Q: The starting design is a nanobody with this sequence: QVQLQESGGGLVQAGGSLRLSCAASGSISDIFLDGWYRQAPGKQREFVAISLVGIINYAGSVKGRFTISRDNAKNTVYLQMNSLEPEDTAVYYCNVLAGLDMYWGQGTQVTVSA

Its target is a bacterial DUF3253 domain-containing protein: MKPSRRQIERTLLALAAERGSDKTFCPSEAARRLAPHAWRECMPQIRGAAIRLVAAGKLRCAQRGREVDPTDARGPLRFSIPLP

Predicted complex (target, then binder):
């Protein structure tokens, strides 16, 4: 069963909450939580939802400790709760 | 505007019990996650218990001893802590996710003496 957009958004926000402001998570962690046996197939939807949450100011995206625009970055991305 | 207020912390001897409460001031709707987290001195904040639309997970170190629950009529989240150990000493924070918004309390100190 494919996760809904709402389920994906809630999972991403739950991971952000679990990690707090000084830890990050990668999109595959959300995918594995939502679809442990098919997580690779969910990666495009998970990434898209994370990017939309960054644009809405609900997540922060970083690469190698630097904040990046996730639409322009190549390679592994990390997400976290935005700082106040 | 919503504010979360924890209560029920304090000093207790090892083996004892405490019940933490987290009351919301103001209106909150569309709640999908309740959480309890803790931060011991010199350590990072760690998750303790999470209820995601009724699916509950606990940190391994507290499983079987702690119970998260919610009273919707009182808009209050609880953490029942049994068989407390000195390693449970920390500031405990409640967390609520509603819609796309994340709310945190100010924290309540729990101290477990040997």
């Amino acid at each position: 069963m494919k996760p809904s957009r709402r389920q994906i958004e809630r999972t991403l926000l739950a991971l952000a909450a679990e990690r707090g402001s000084d830890k990050t998570f990668c999109p595959s962690e959300a995918a594995r939580r939502l679809a442990p046996h098919a997580w690779r197939e969910c990666m495009p939807q998970i990434r898209g939802a994370a990017i939309r949450l960054v644009a809405a100011g609900k997540l922060r995206c970083a690469q190698r400790g630097r904040e990046v625009d996730p639409t322009d970055a190549r390679g592994p991305l990390r997400f976290s709760i935005p700082l106040p | 505007q919503v504010q979360l207020q924890e209560s029920g912390g304090g000093l207790v001897q090892a083996g004892g019990s405490l019940r933490l409460s987290c009351a919301a001031s103001g209106s909150i709707s569309d709640i999908f996650l309740d959480g309890w987290y803790r931060q011991a001195p010199g350590k990072q904040r760690e998750f303790v218990a999470i209820s995601l639309v009724g699916i509950i997970n606990y940190a391994g170190s507290v499983k079987g001893r702690f119970t998260i629950s919610r009273d919707n009529a009182k808009n209050t989240v609880y953490l029942q802590m049994n068989s407390l150990e000195p390693e449970d000493t920390a500031v405990y924070y409640c967390n609520v996710l509603a819609g796309l918004d994340m709310y945190w309390g100010q924290g309540t100190q729990v101290t477990v003496s040997a």

How does the nanobody sit?

A: Every pose and outcome here comes from structure prediction, and none is measured. Numbering runs sequentially along each chain, without an antibody scheme.

The binder covers a largely helical patch. In CDR1, Asp30 forms salt bridges with target Arg6 and Arg10, Phe32 lies against target Arg10 and Leu13, and Leu33 meets target Ala14. In CDR3, Leu97 and Leu100 converge on target Leu13, Asp101 pairs with target Lys58, and Met102 touches target Ala17 and Ile81. CDR2 and the framework reach target Glu18.

Q: What happens with tryptophan in place of Phe32 and tyrosine in place of Leu52?

A: Predicted affinity rises sharply, and this becomes the template, the design that further steps build on and are compared with. Trp32 keeps target Arg10 and Leu13 while extending to Ala14. In CDR2, Leu52 has no stable partner, whereas Tyr52 rests on target Ala14 and hydrogen-bonds to target Arg33. The larger rings plausibly fill space over the small alanine, but the pose also shifts, and neither substitution can take sole credit.

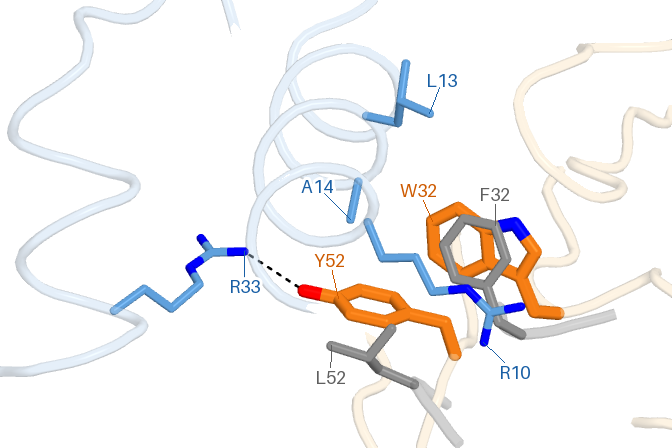
Tryptophan in place of Phe32 and tyrosine in place of Leu52, with old side chains gray, new ones orange, and target Arg10, Leu13, Ala14 and Arg33 blue. In every panel, a dashed line is a polar contact in that particular model; the discussion ignores those that don't recur across predictions.

Q: And proline in place of Tyr52, with aspartate in place of Leu100?

A: Predicted affinity falls steeply, and no reliable pose emerges. Proline cannot supply tyrosine's hydrogen bond. Leu100 nestles among target Glu9, Leu13, Leu53 and Lys58, where aspartate would bring charge close to two leucines and another acid.

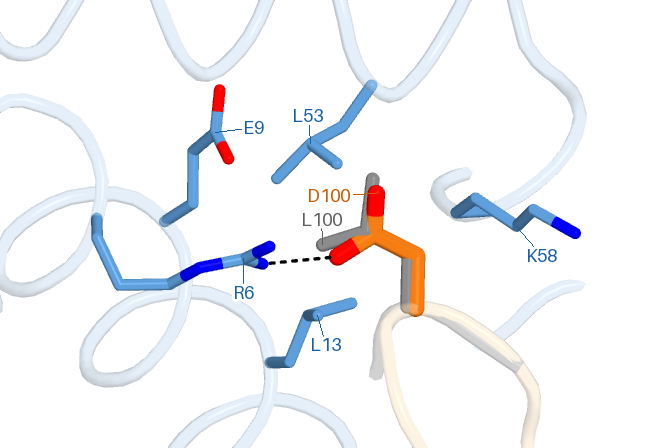
Aspartate in place of Leu100, with target Glu9, Leu13, Leu53 and Lys58.

Q: What about aspartate in place of Trp32 and isoleucine in place of Leu33?

A: By the model, this variant is far less likely to bind. Its placement is uncertain, so new contacts cannot be read. Losing the broad ring over target Arg10, Leu13 and Ala14 is a likely cost, though isoleucine may also fit poorly against that alanine.

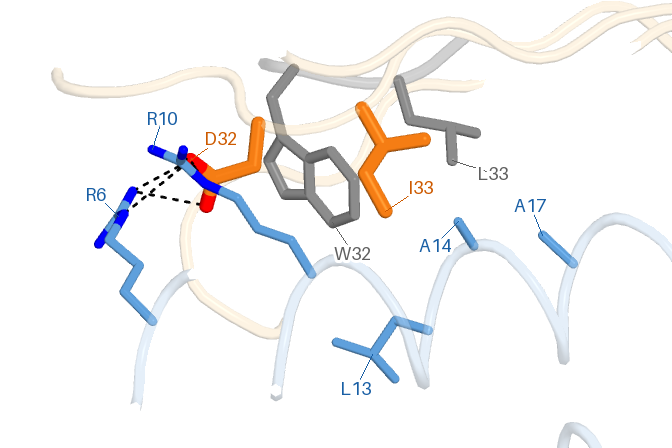
Aspartate in place of Trp32 and isoleucine in place of Leu33, with target Arg10, Leu13 and Ala14.

Q: Methionine in place of Trp32 and lysine in place of Leu100?

A: There is a large decrease in predicted affinity, again without a trustworthy pose. Methionine lacks tryptophan's flat face, and lysine would put a positive charge near target Lys58 and the neighboring leucines. Either could be responsible.

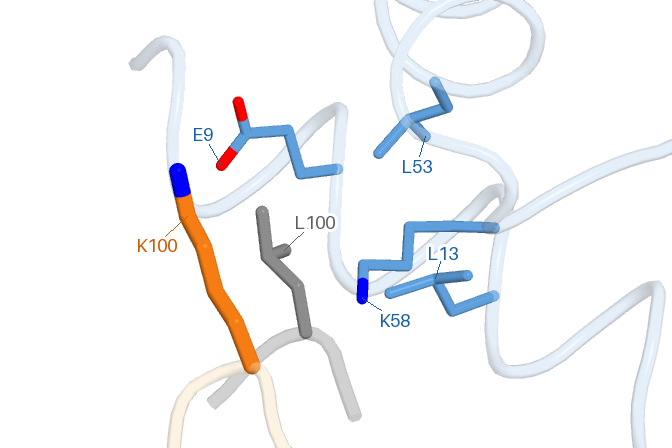
Lysine in place of Leu100, laid onto the template's pose beside target Glu9, Leu13, Leu53 and Lys58.

Q: How do glycine in place of Leu33 and serine in place of Leu100 fare?

A: Predicted affinity falls a long way. Gly33 gives up target Ala14. Ser100 hydrogen-bonds to target Glu9 and, through the backbone, to target Lys58, but leaves target Leu13 and Leu53. Binder Leu97 loses target Leu13 too. The polar contacts apparently cannot repay the lost hydrophobic packing.

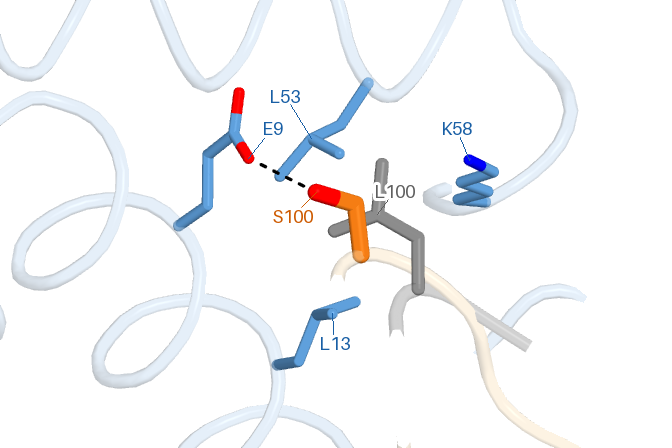
Serine in place of Leu100, with target Glu9, Leu13, Leu53 and Lys58.

Q: What follows from tyrosine in place of Leu33 and glutamate in place of Leu100?

A: Predicted affinity decreases. Tyr33 covers target Ala17 as well as Ala14. Glu100 keeps both target leucines and forms a salt bridge with target Arg52, but sits close to the like charge of target Glu9. That repulsion, with framework contacts lost at binder Arg45 and Phe47, may outweigh the gains.

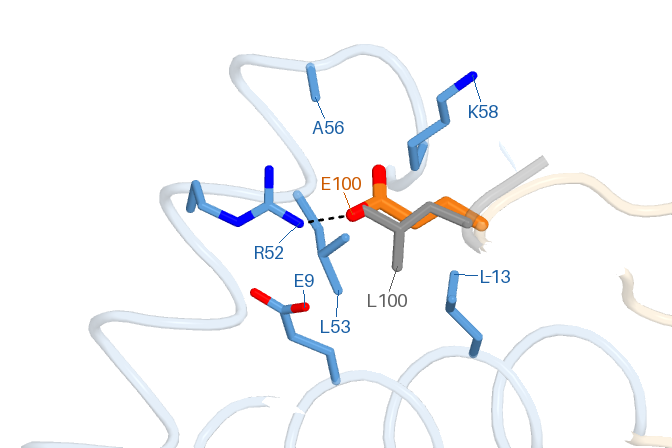
Glutamate in place of Leu100, with target Glu9, Leu13, Arg52, Leu53 and Lys58.

Q: Suppose the step is asparagine in place of Tyr52 and isoleucine in place of Gly99?

A: Binding becomes much less likely by the model, which settles on no dependable pose. Asparagine is probably too short to span target Ala14 and Arg33 as tyrosine does. Gly99 only grazes target Leu13, and a branched side chain there could crowd or reshape CDR3.

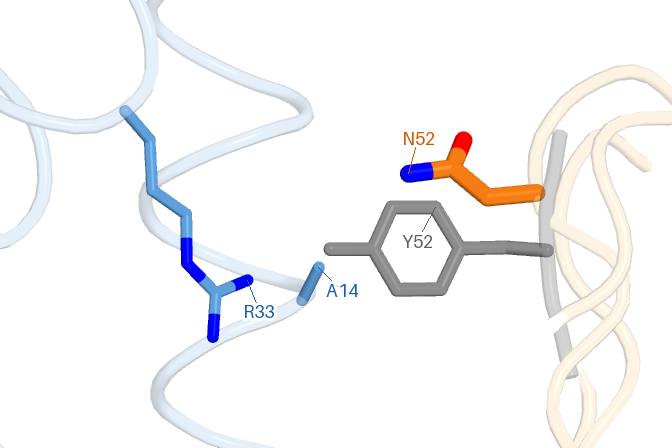
Asparagine in place of Tyr52, with target Ala14 and Arg33.

Q: And serine in place of Asp30, with phenylalanine in place of Trp32?

A: Predicted affinity falls. Position 30 merely brushes target Arg10 with either side chain. Phe32 holds that arginine but misses target Leu13 and Ala14, so the smaller ring is the likelier cause, though it is not tested alone.

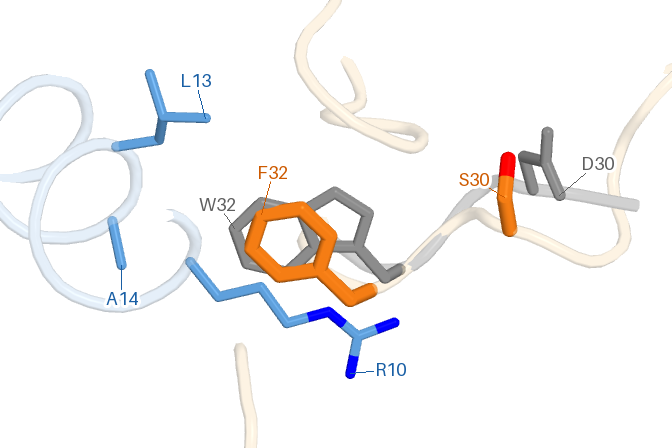
Phenylalanine in place of Trp32 and serine in place of Asp30, with target Arg10, Leu13 and Ala14.

Q: What of aspartate in place of Leu100 and glutamate in place of Asp101?

A: Predicted affinity decreases greatly. Glu101 preserves the salt bridge to target Lys58, but Asp100 touches only that lysine, abandoning target Glu9, Leu13 and Leu53. This points to lost packing at position 100.

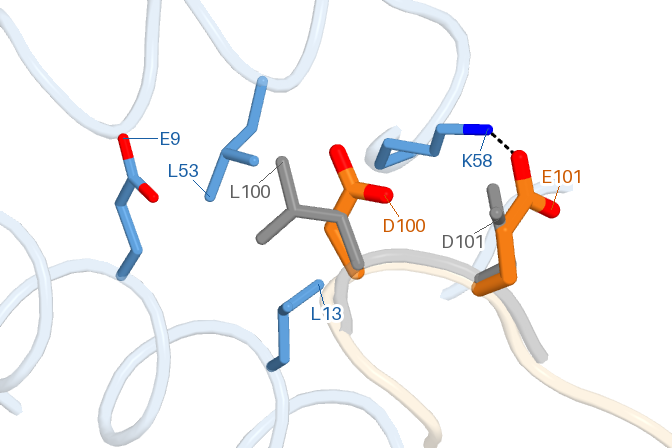
Aspartate in place of Leu100 and glutamate in place of Asp101, with target Glu9, Leu13, Leu53 and Lys58.

Q: Glutamate in place of Val53 and threonine in place of Leu100?

A: Predicted affinity increases, and both substitutions enter the template. In CDR2, Val53 has no lasting contact, while Glu53 forms a salt bridge with target Arg10. Thr100 keeps leucine's partners and adds a hydrogen bond to target Lys58; its methyl group may preserve packing that serine cannot. Binder Gln44 and Trp104 also gain target Ser21 and Pro84, respectively. Which substitution matters more is unresolved here.

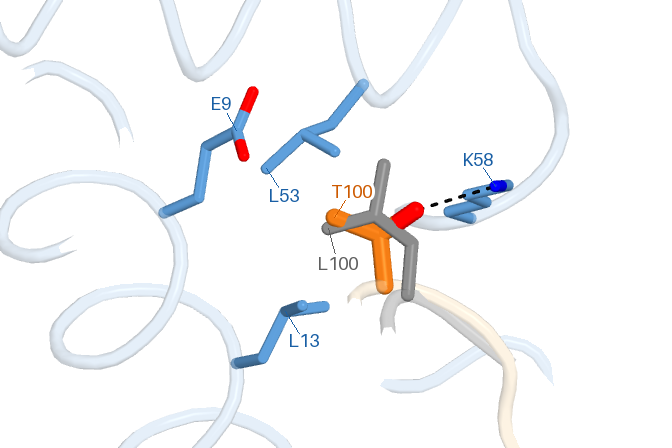
Threonine in place of Leu100, with target Glu9, Leu13, Leu53 and Lys58.

Q: What happens with phenylalanine in place of Trp32 and isoleucine in place of Tyr52?

A: Predicted affinity falls sharply. Phe32 again retains only target Arg10. Ile52 lies against target Glu18, without tyrosine's contact with target Ala14 or its hydrogen bond to target Arg33. Neither position now covers the alanine, which may explain the size of the loss.

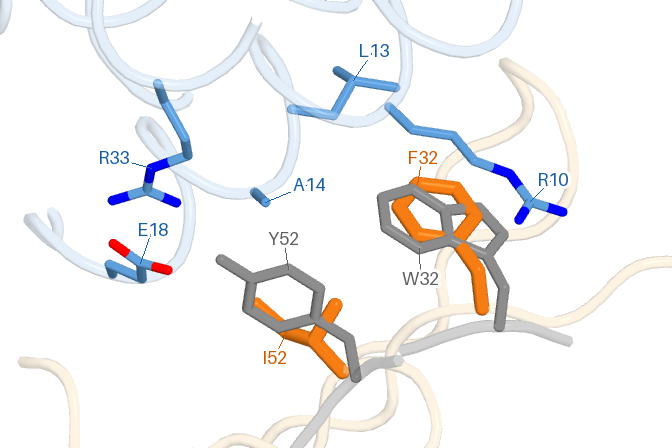
Phenylalanine in place of Trp32 and isoleucine in place of Tyr52, with target Arg10, Leu13, Ala14, Glu18 and Arg33.

Q: And isoleucine in place of Tyr52, with alanine in place of Leu97?

A: The model finds this far less likely to bind. Ile52 touches target Ala14 and Glu18 but cannot hydrogen-bond to target Arg33, and Ala97 falls short of target Leu13. Binder Leu33 also slips off target Ala14, suggesting a generally looser fit.

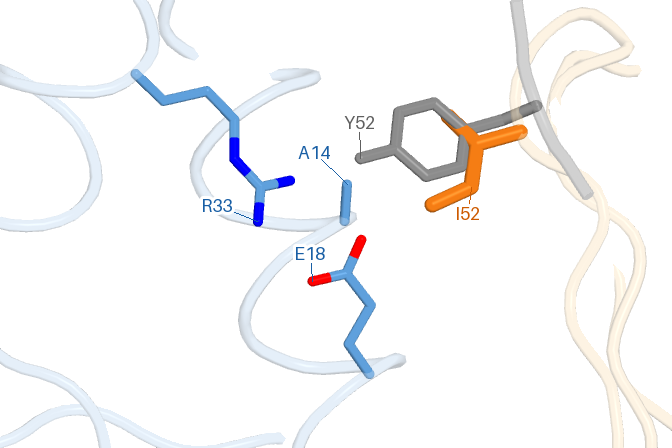
Isoleucine in place of Tyr52, with target Ala14, Glu18 and Arg33.

Q: How about arginine in place of Leu97 and leucine in place of Asp101?

A: A large fall in predicted affinity comes with a different pose. Arg97 hydrogen-bonds to the backbone of target Pro82 and Leu83 instead of covering target Leu13, and Leu101 finds nothing to replace the salt bridge to target Lys58. CDR3 seems to lose a hydrophobic anchor and a charged one together.

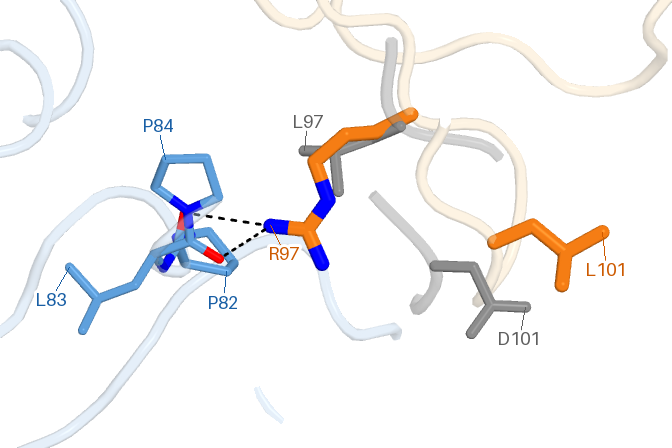
Arginine in place of Leu97 and leucine in place of Asp101, with the old binder laid onto the new pose beside target Pro82, Leu83 and Pro84.

Q: Isoleucine in place of Leu33 and aspartate in place of Thr100?

A: Predicted affinity decreases steeply, and no convincing pose appears. In the template, Leu33 covers target Ala14 and Ala17, and Thr100 lies against target Glu9, Leu13, Leu53 and Lys58. Aspartate at 100 accompanies a large loss each time, consistent with a short acid suiting that site poorly, but isoleucine may contribute.

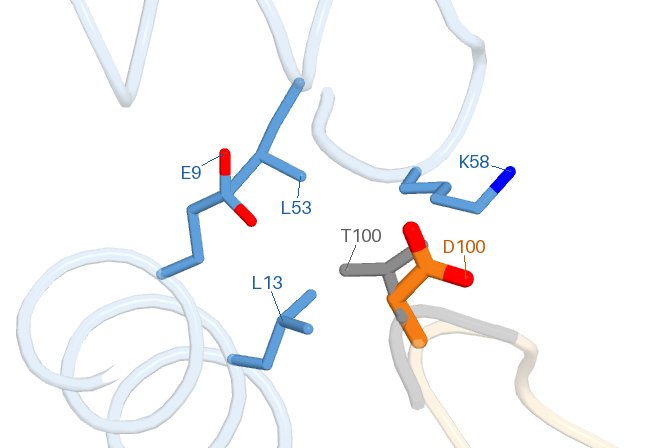
Aspartate in place of Thr100, with target Glu9, Leu13, Leu53 and Lys58.

Q: What about serine in place of Glu53 and threonine in place of Ile56?

A: Predicted affinity is essentially unchanged, so the template stays. Ser53 loses the salt bridge to target Arg10, and position 56 has no consistent contact either way. The bridge therefore looks dispensable, hinting that Thr100 matters more in the earlier gain.

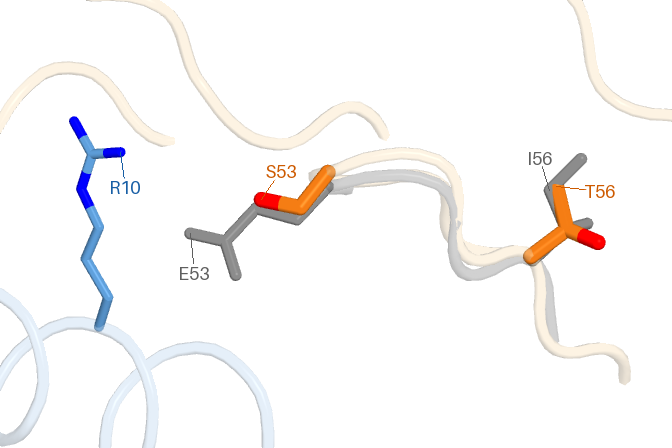
Serine in place of Glu53 and threonine in place of Ile56, with target Arg10.

Q: And lysine in place of Asn57, with leucine in place of Met102?

A: Predicted affinity rises, and the template takes both. In CDR2, Asn57 scarcely reaches target Glu18, whereas Lys57 lies along it and forms a salt bridge, despite the nearby positive charge of target Arg33. Leu102 keeps methionine's contact with target Ile81, and binder Tyr37 gains a hydrogen bond to the backbone of target Gly20. The salt bridge is a plausible cause, though the substitutions are not separated.

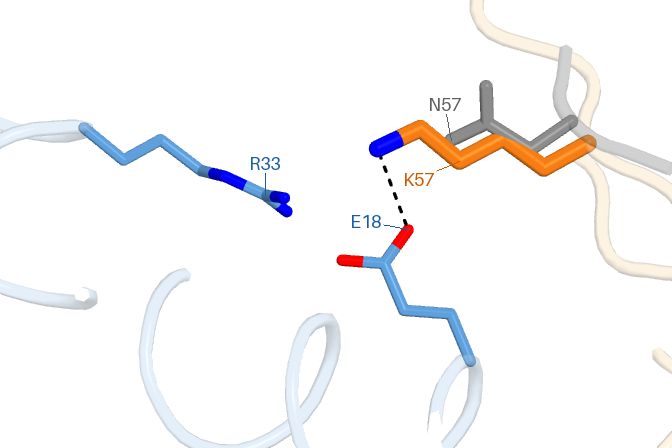
Lysine in place of Asn57, with target Glu18 and Arg33.

Q: Which design comes out best overall?

A: The one carrying Trp32, Tyr52, Glu53, Lys57, Thr100 and Leu102. Its predicted affinity is far above the starting design's, and its interface is modelled with confidence. Its sequence is: QVQLQESGGGLVQAGGSLRLSCAASGSISDIWLDGWYRQAPGKQREFVAISYEGIIKYAGSVKGRFTISRDNAKNTVYLQMNSLEPEDTAVYYCNVLAGTDLYWGQGTQVTVSA

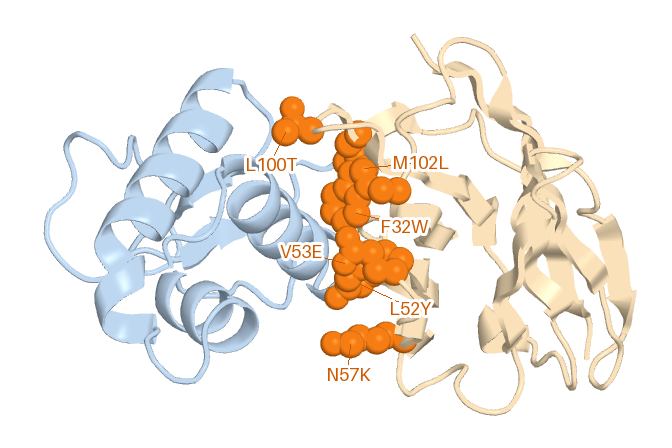
The whole final complex, with the target pale blue, the binder pale orange, and side chains that differ from the start as orange spheres.

Q: What does this target want from a binder?

A: Since substitutions come in pairs, single-position preferences are inferences. The predictions favor broad coverage of target Leu13 and Ala14: tryptophan at binder position 32, leucines at 33 and 97, and tyrosine at 52, which also hydrogen-bonds to target Arg33. At binder position 100 they favor an uncharged side chain with some hydrophobic surface, such as threonine or leucine.

Around that core, they favor an acid at binder position 101 for target Lys58, lysine at 57 for target Glu18, and a hydrophobic residue at 102 for target Ile81. Binder positions 53 and 56 appear tolerant. The predictions argue against smaller side chains at 32 and 52, stripping the hydrophobic contacts at 33 and 97, and serine or a charged residue at 100.